Mutational analysis of a minibinder against a UPF0158 family protein

The target is a UPF0158 family protein from Proteinivorax, possibly a single domain of it.

Target sequence: MSVVASLDEIVEAMELQSDDDSPYLSLKTGEVVVLSAEDIRHAENEEGIATLPDWQKDSVEIAQEVIKDEEENYIPLPSEFVIHEYSIMEAFCYNQEVNIRNQLLNSIQGRGAFRRFKDDIIRFGIADKWYKYKEEALKDIAIQWCKSHNIKYN

Starting binder sequence: DEEREEAIEDIFQDLLELFIELENGDDDDDDIQEEIEELLEELAKVPASELLRAYYRYKFDNNLSDDEKEILRLIMILIMKARRRIRRRARRRR

Predicted starting complex, target first:
Amino acid sequence: MSVVASLDEIVEAMELQSDDDSPYLSLKTGEVVVLSAEDIRHAENEEGIATLPDWQKDSVEIAQEVIKDEEENYIPLPSEFVIHEYSIMEAFCYNQEVNIRNQLLNSIQGRGAFRRFKDDIIRFGIADKWYKYKEEALKDIAIQWCKSHNIKYN
Amino acid sequence: DEEREEAIEDIFQDLLELFIELENGDDDDDDIQEEIEELLEELAKVPASELLRAYYRYKFDNNLSDDEKEILRLIMILIMKARRRIRRRARRRR
Repeated sequence: MSVVASLDEIVEAMELQSDDDSPYLSLKTGEVVVLSAEDIRHAENEEGIATLPDWQKDSVEIAQEVIKDEEENYIPLPSEFVIHEYSIMEAFCYNQEVNIRNQLLNSIQGRGAFRRFKDDIIRFGIADKWYKYKEEALKDIAIQWCKSHNIKYN
Repeated sequence: DEEREEAIEDIFQDLLELFIELENGDDDDDDIQEEIEELLEELAKVPASELLRAYYRYKFDNNLSDDEKEILRLIMILIMKARRRIRRRARRRR
């Protein structure tokens, strides 16, 4: 196994994923690829690919490879279920000074937790601290995911 | 460095405005799409961790609507795709 994955690119894709996009790691190149529903739709309708712009052809060609992949050359990245963003947010709150910790913990109770949390971290001037904390937590998840799949990373 | 992050944020601002123009424009979008591609390829050369930090900072510095947040996420996805295109072109020429 000669490919080396970029932890930073894995974290990037984990952060950006949505219901409409499917991120994968290529074991052939070590690169992260993201497939939209549109990419998959074009890949399933192969007759039109030659007429697509060059920028779109690349994504659709990758989507074709993923759809036809029977040898596990493309591995899905960790999903939102594995990431448990609420747990990361809660842990961040516990790590803060007592002066603001209780207010943060109260804000994340019940519906609207993420909205109130975002308002609080802006108000307290700790938004940059939160994003750095989240990036590090995502890196830990990415590292464990790589280890569980025997993926080398840098 | 902070100066480099500000330059990246300025490009995010430009890209966001261009995508909004594209959504509102009718028949003159070839020039807009060309400029979008140039800016995407410029950001595709930025290391992923640096790009992601600038993305967070841009969202912090601006009060984006839900639609604007989604456009910005899609811009990040397009940068990732541009990064792969650039690498693929380099491999094919060798």

All structures and binding effects described here are computed predictions, not measurements.

1. The binder mutations A48I/S49N are predicted to be very harmful, and the starting design remains the incumbent. In that design, A48 in helix 3 rests against target D8 and E9, and S49 against D8. The candidate has no reliable bound arrangement, so its contacts cannot be read. Larger side chains may crowd this spot, but neither mutation is tested alone.

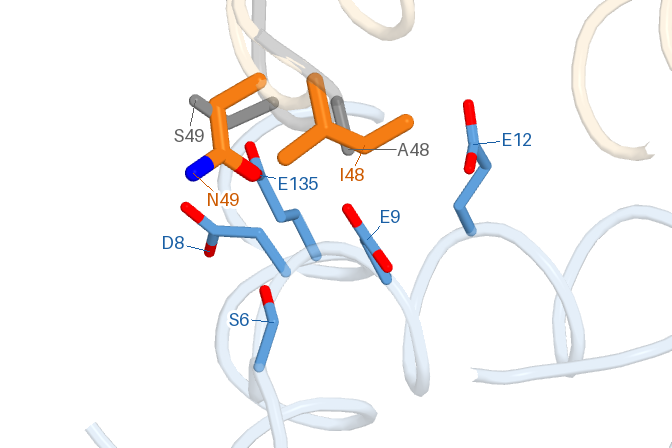
A48I/S49N overlaid on the earlier pose near target D8, E9 and E12, with old side chains in gray, new ones in orange and target residues in blue. The close-ups each come from a single predicted structure, whose polar contacts are dashed; only those that persist from model to model count as bonds in the text.

2. The calculation strongly disfavors A48I/R84K/R88Q, which is discarded. In the incumbent's helix 4, R84 pairs with target E31 and lies against V33 and I62, while R88 pairs with target D58 and E61. Again the binder cannot be placed with confidence. The recurrence of A48I casts suspicion on it, although the altered arginines could also contribute.

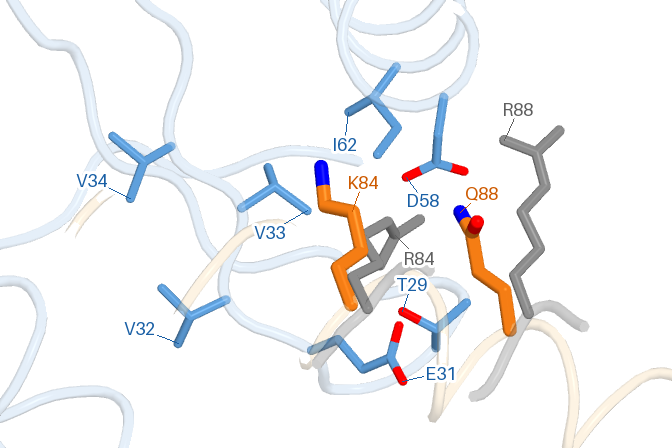
R84K/R88Q overlaid on the earlier pose near target E31, V33, D58 and I62.

3. R53Y/K59Q/L78Q is predicted to be helpful and becomes the incumbent. Binder R53 only grazes target E135, whereas the tyrosine hydrogen-bonds to target D128. Positions 59 and 78 have no lasting contact with the target before or after. The new bond is a plausible source of the gain, but indirect effects of the glutamines cannot be excluded.

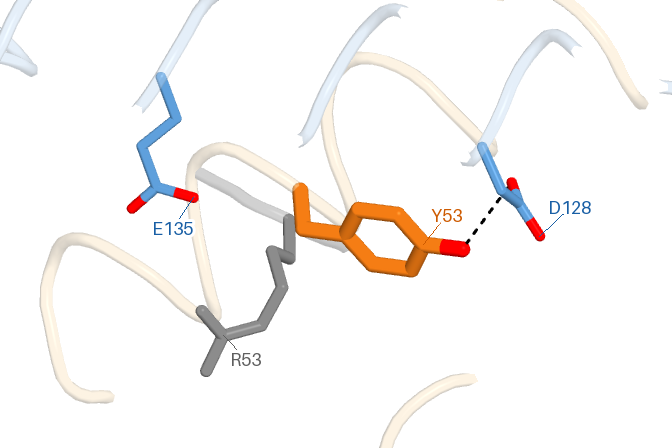
R53Y with target D128 and E135.

4. I77E/R88Q is strongly disfavored, and the incumbent stands. Binder I77 lies against target L16 and V34, a nonpolar surface where burying a carboxylate should be costly. R88Q also removes a positive charge facing acidic target residues. The model yields no dependable complex, so both explanations are inferences.

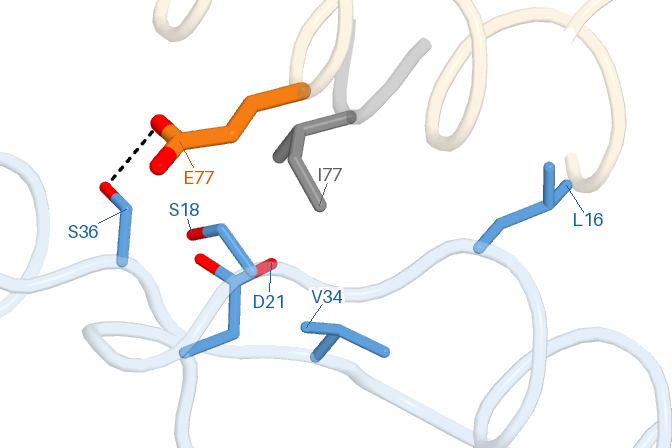
I77E with target L16, D21 and V34.

5. The calculation favors F60L/R84T, and both mutations are carried forward. Binder L60 keeps the phenylalanine's contact with target I122 but not with Y131. T84 still touches target I62, giving up the salt bridge to D58 and hydrogen bond to S59 that R84 makes in the preceding incumbent. Binder R88 also loses D58.

Meanwhile, binder Y56 moves from target E15 to A127, hydrogen-bonding to its backbone, and binder Y53 gains a backbone hydrogen bond with target Y131. The smaller side chains may let helix 3 settle more closely, though their contributions cannot be separated.

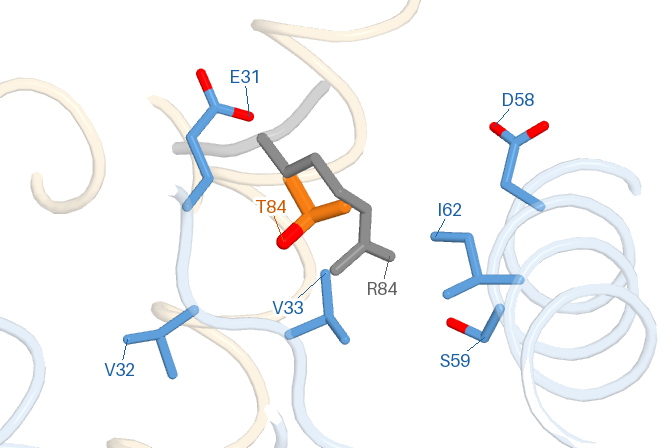
R84T with target D58, S59 and I62.

6. G25S/Q33D/L52S is predicted to be harmless but brings no gain, so it is not kept. Binder loop position 25 stays off the target, and Q33D in helix 2 removes a marginal contact with target W55. L52 rests against target E12 and E15, which the serine only brushes. A large nonpolar side chain appears dispensable here.

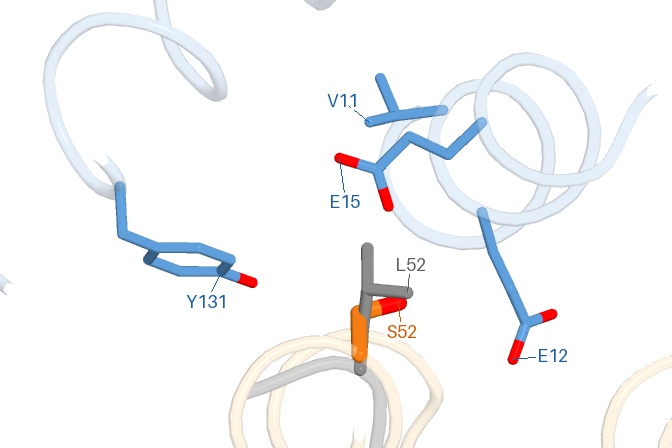
L52S with target E12, E15 and Y131.

7. A48R/Y56I is predicted to be very harmful and is dropped. Binder R48 forms salt bridges with target E9 and E12, which looks attractive in isolation. However, I56 retains only target Y131, losing the tyrosine's contacts with A127 and W130, and binder Y53 separates from Y131. Loss of the aromatic ring, crowding at position 48, or both may outweigh the new charge pairs.

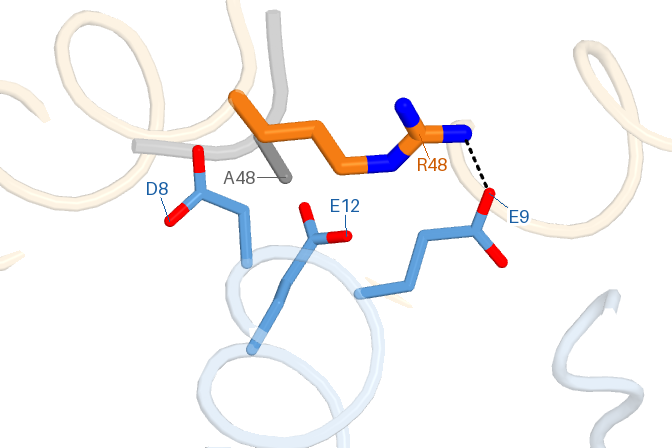
A48R with target D8, E9 and E12.

8. The calculation is indifferent to Q33D/S49D, leaving the incumbent in place. Binder D33 again loses the faint contact with target W55. D49 stays against target D8, now putting two negative charges together. This carries no evident penalty, perhaps because the carboxylates can remain solvated.

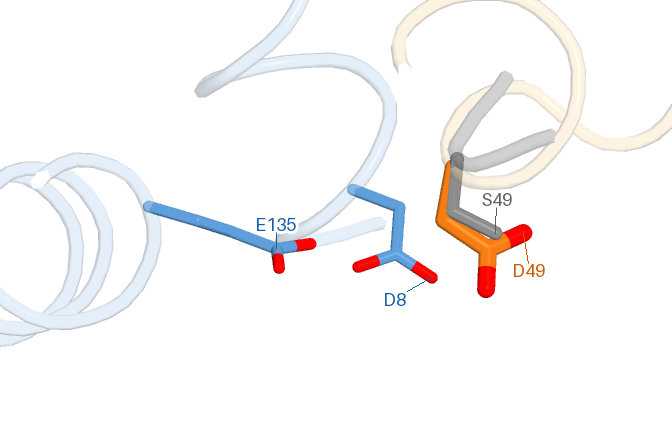
S49D with target D8 and E135.

9. A48E/K81I is disfavored and is not adopted. Binder E48 brings a negative charge close to target D8 and E9. I81 trades the lysine's hydrogen bond to target S36 and salt bridge to D39 for contacts with D58, S59 and I62. Repulsion at position 48 is plausible, but since uncharged and positive replacements also appear in poorer candidates, size may be the common problem.

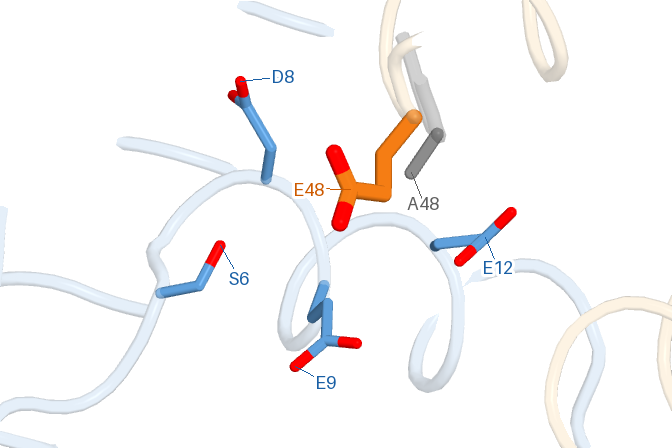
A48E with target D8, E9 and E12.

10. With L52I/R73L/R83P, the predicted effect is very harmful, and the candidate is set aside without a credible binding pose. In the incumbent, binder R73 lies against target L16, hydrogen-bonds to its backbone and to S18, and pairs with D21. Leucine can supply none of these polar interactions. Proline at 83 removes a salt bridge to target E12 and probably distorts helix 4. Either seems likelier to matter than the conservative L52I.

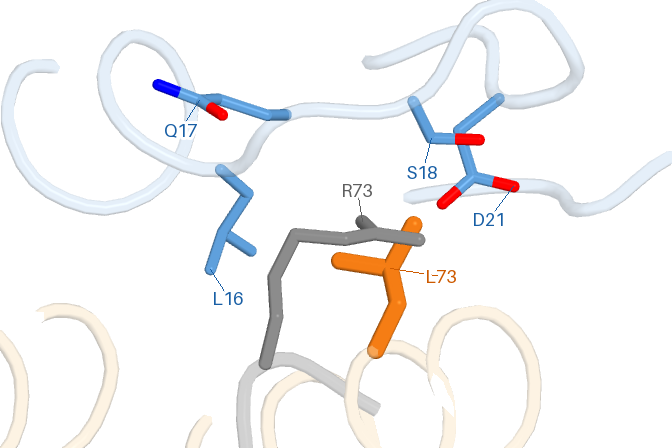
R73L with target L16, S18 and D21.

11. K81V/R85M/R87K is predicted to be harmless, with no advantage over the incumbent, which is retained. Binder V81 leaves target S36 and D39 for D58, S59 and I62, while binder F19 and Q33 gain contacts with target W55. These may offset the lost polar bonds. M85 still touches target D58, and K87 preserves the salt bridge to E9. Tolerance of valine at 81 points toward A48E as the liability in candidate 9.

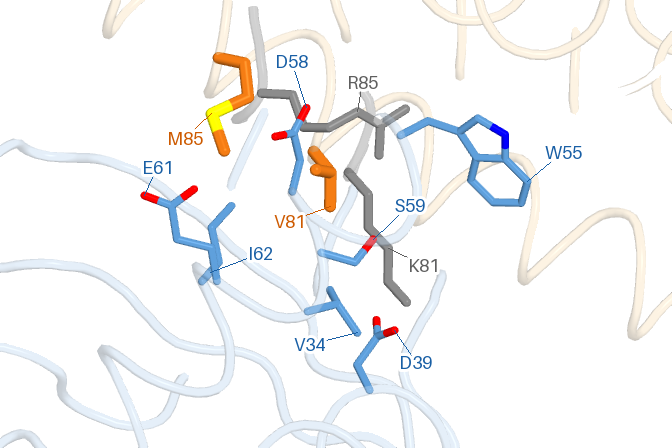
K81V/R85M with target D39, W55, D58, S59 and I62.

12. M80V/K81V/R91E is neither favored nor disfavored, and is not carried forward. Binder M80 reaches target E12, A13 and V34, whereas the shorter valine makes only glancing contacts nearby. V81 repeats its shift toward target I62. E91 loses the arginine's salt bridge to target E31, suggesting that this pair near the binder's end contributes little.

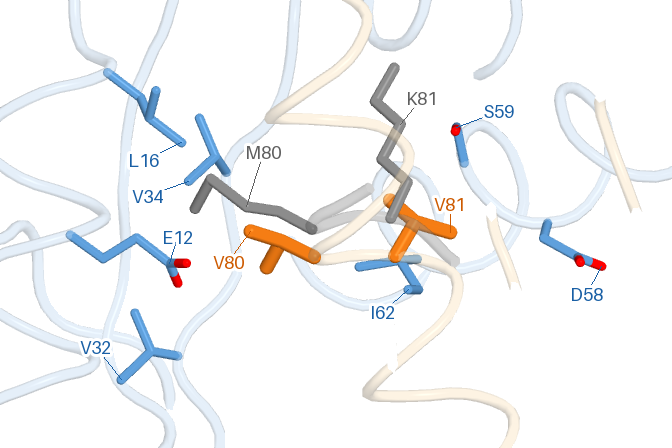
M80V/K81V with target E12, L16, V32, D58 and I62.

13. M80V/K81V alone is also predicted to be harmless, and the incumbent is unchanged. Binder V80 again touches the target lightly, and V81 lies against target D58, S59 and I62. This candidate differs from the previous one only in keeping R91, so their similar outcomes indicate that the charge there matters little in this background.

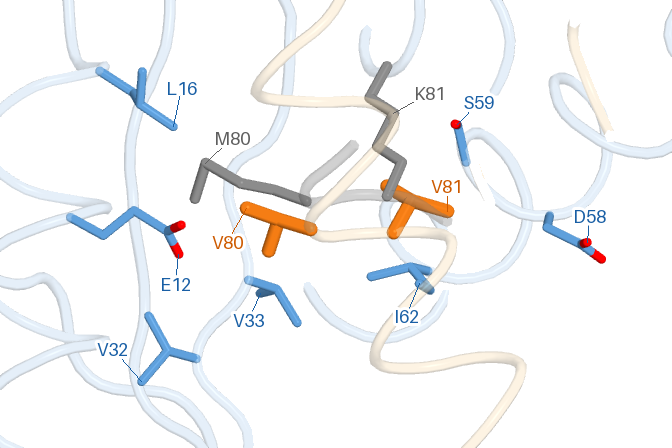
M80V/K81V with target L16, V32, V33, S59 and I62.

14. The calculation finds Y53E/R57Y neutral, so it is not kept. Binder E53 loses the tyrosine's contacts with target D128 and Y131. Y57 replaces the arginine's salt bridge to D128 with a hydrogen bond and close contact, while binder Y56 swings from target A127 back to E15. A tyrosine one helical turn along may be taking over part of the role of Y53.

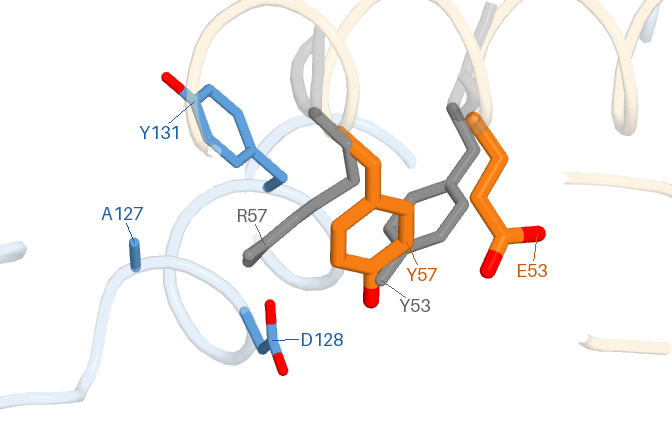
Y53E/R57Y with target A127, D128 and Y131.

15. D14E/L52S/M80V makes no appreciable predicted difference and is passed over. Binder position 14, in helix 1, stays off the target. S52 only skims target E12 and Y131, and V80 keeps just V34. Both side chains can evidently shrink together, perhaps helped by a new contact between binder I77 and target L16.

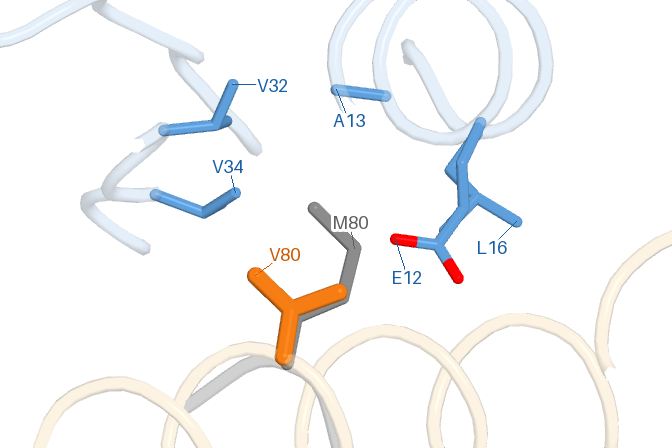
M80V with target E12, A13, L16 and V34.

16. Y56F/T84V/R85M is predicted to be harmless without displacing the incumbent. Binder F56 loses the hydrogen bond to the backbone of target A127 but still lies against A127, W130 and Y131. Alongside candidate 7, this suggests that the ring matters more than its hydroxyl. V84 touches target V33 as well as I62, and M85 adds I62, without net benefit.

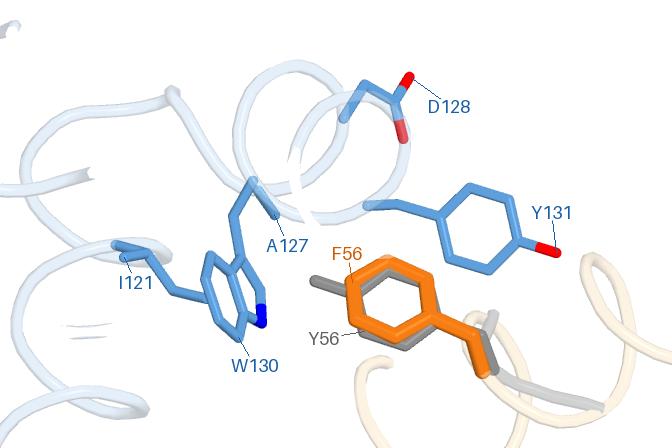
Y56F with target A127, W130 and Y131.

17. The calculation disfavors R73N/R83K/R88E, and it is rejected. Binder N73 only brushes target L16, losing the arginine's bonds to that residue's backbone, S18 and D21. K83 preserves the salt bridge to target E12, while E88 keeps I62 but loses the pairing with E65. Binder Y53 also loses its hydrogen bonds to target D128 and Y131. The losses at 73 and 88 are likely causes, but neither is isolated.

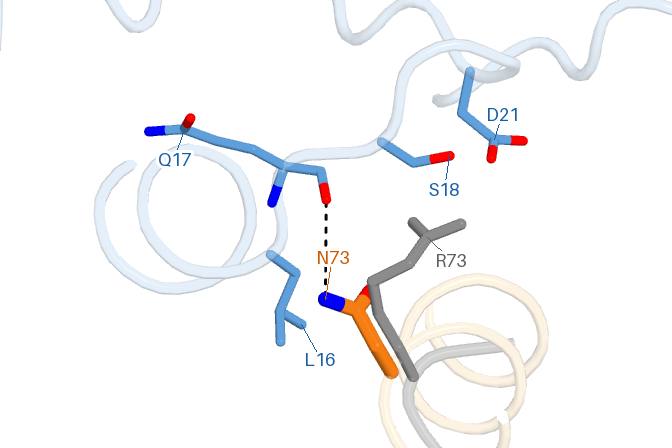
R73N with target L16, S18 and D21.

18. K81V/R85M is predicted to be harmless, and the incumbent stays. Binder V81 again exchanges target S36 and D39 for D58, S59 and I62, and M85 remains against D58. The outcome matches candidate 11, indicating that lysine and arginine serve about equally at binder position 87.

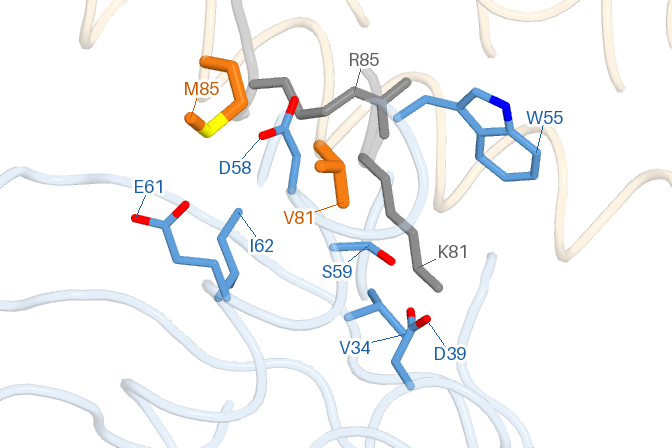
K81V/R85M with target D39, D58, S59 and I62.

The best design overall is candidate 5, which carries R53Y/K59Q/F60L/L78Q/R84T. The calculation favors it over the starting design by a large margin and models its interface with confidence.

Final binder sequence: DEEREEAIEDIFQDLLELFIELENGDDDDDDIQEEIEELLEELAKVPASELLYAYYRYQLDNNLSDDEKEILRLIMIQIMKARTRIRRRARRRR

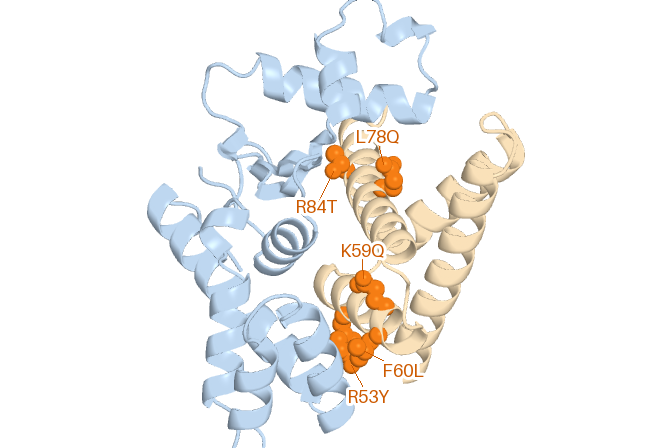
The final complex, with the target in pale blue, the binder in pale orange and side chains that differ from the start as orange spheres.

The predictions favor an interface carried by binder helices 3 and 4, although grouped mutations leave individual assignments tentative. Helix 3 does best with a small alanine at 48 against target D8 and E9, an aromatic ring at 56 against A127, W130 and Y131, and a tyrosine at 53 or 57 reaching D128. Leucine at 60, against target I122, is favored together with threonine at 84, against I62, where valine is also tolerated.

In helix 4, the predictions favor arginine at 73 for target L16, S18 and D21, and nonpolar isoleucine at 77 for V34. They also favor arginine at 88, near target E65, and a positive residue at 83 facing E12. Binder positions 52, 80, 81, 85 and 91 are more forgiving, so not every modelled salt bridge needs preserving. The changes to avoid, as seen in disfavored candidates, are enlarging 48, removing the ring at 56, replacing R73 or R88, placing an acid at 77 and putting proline into helix 4.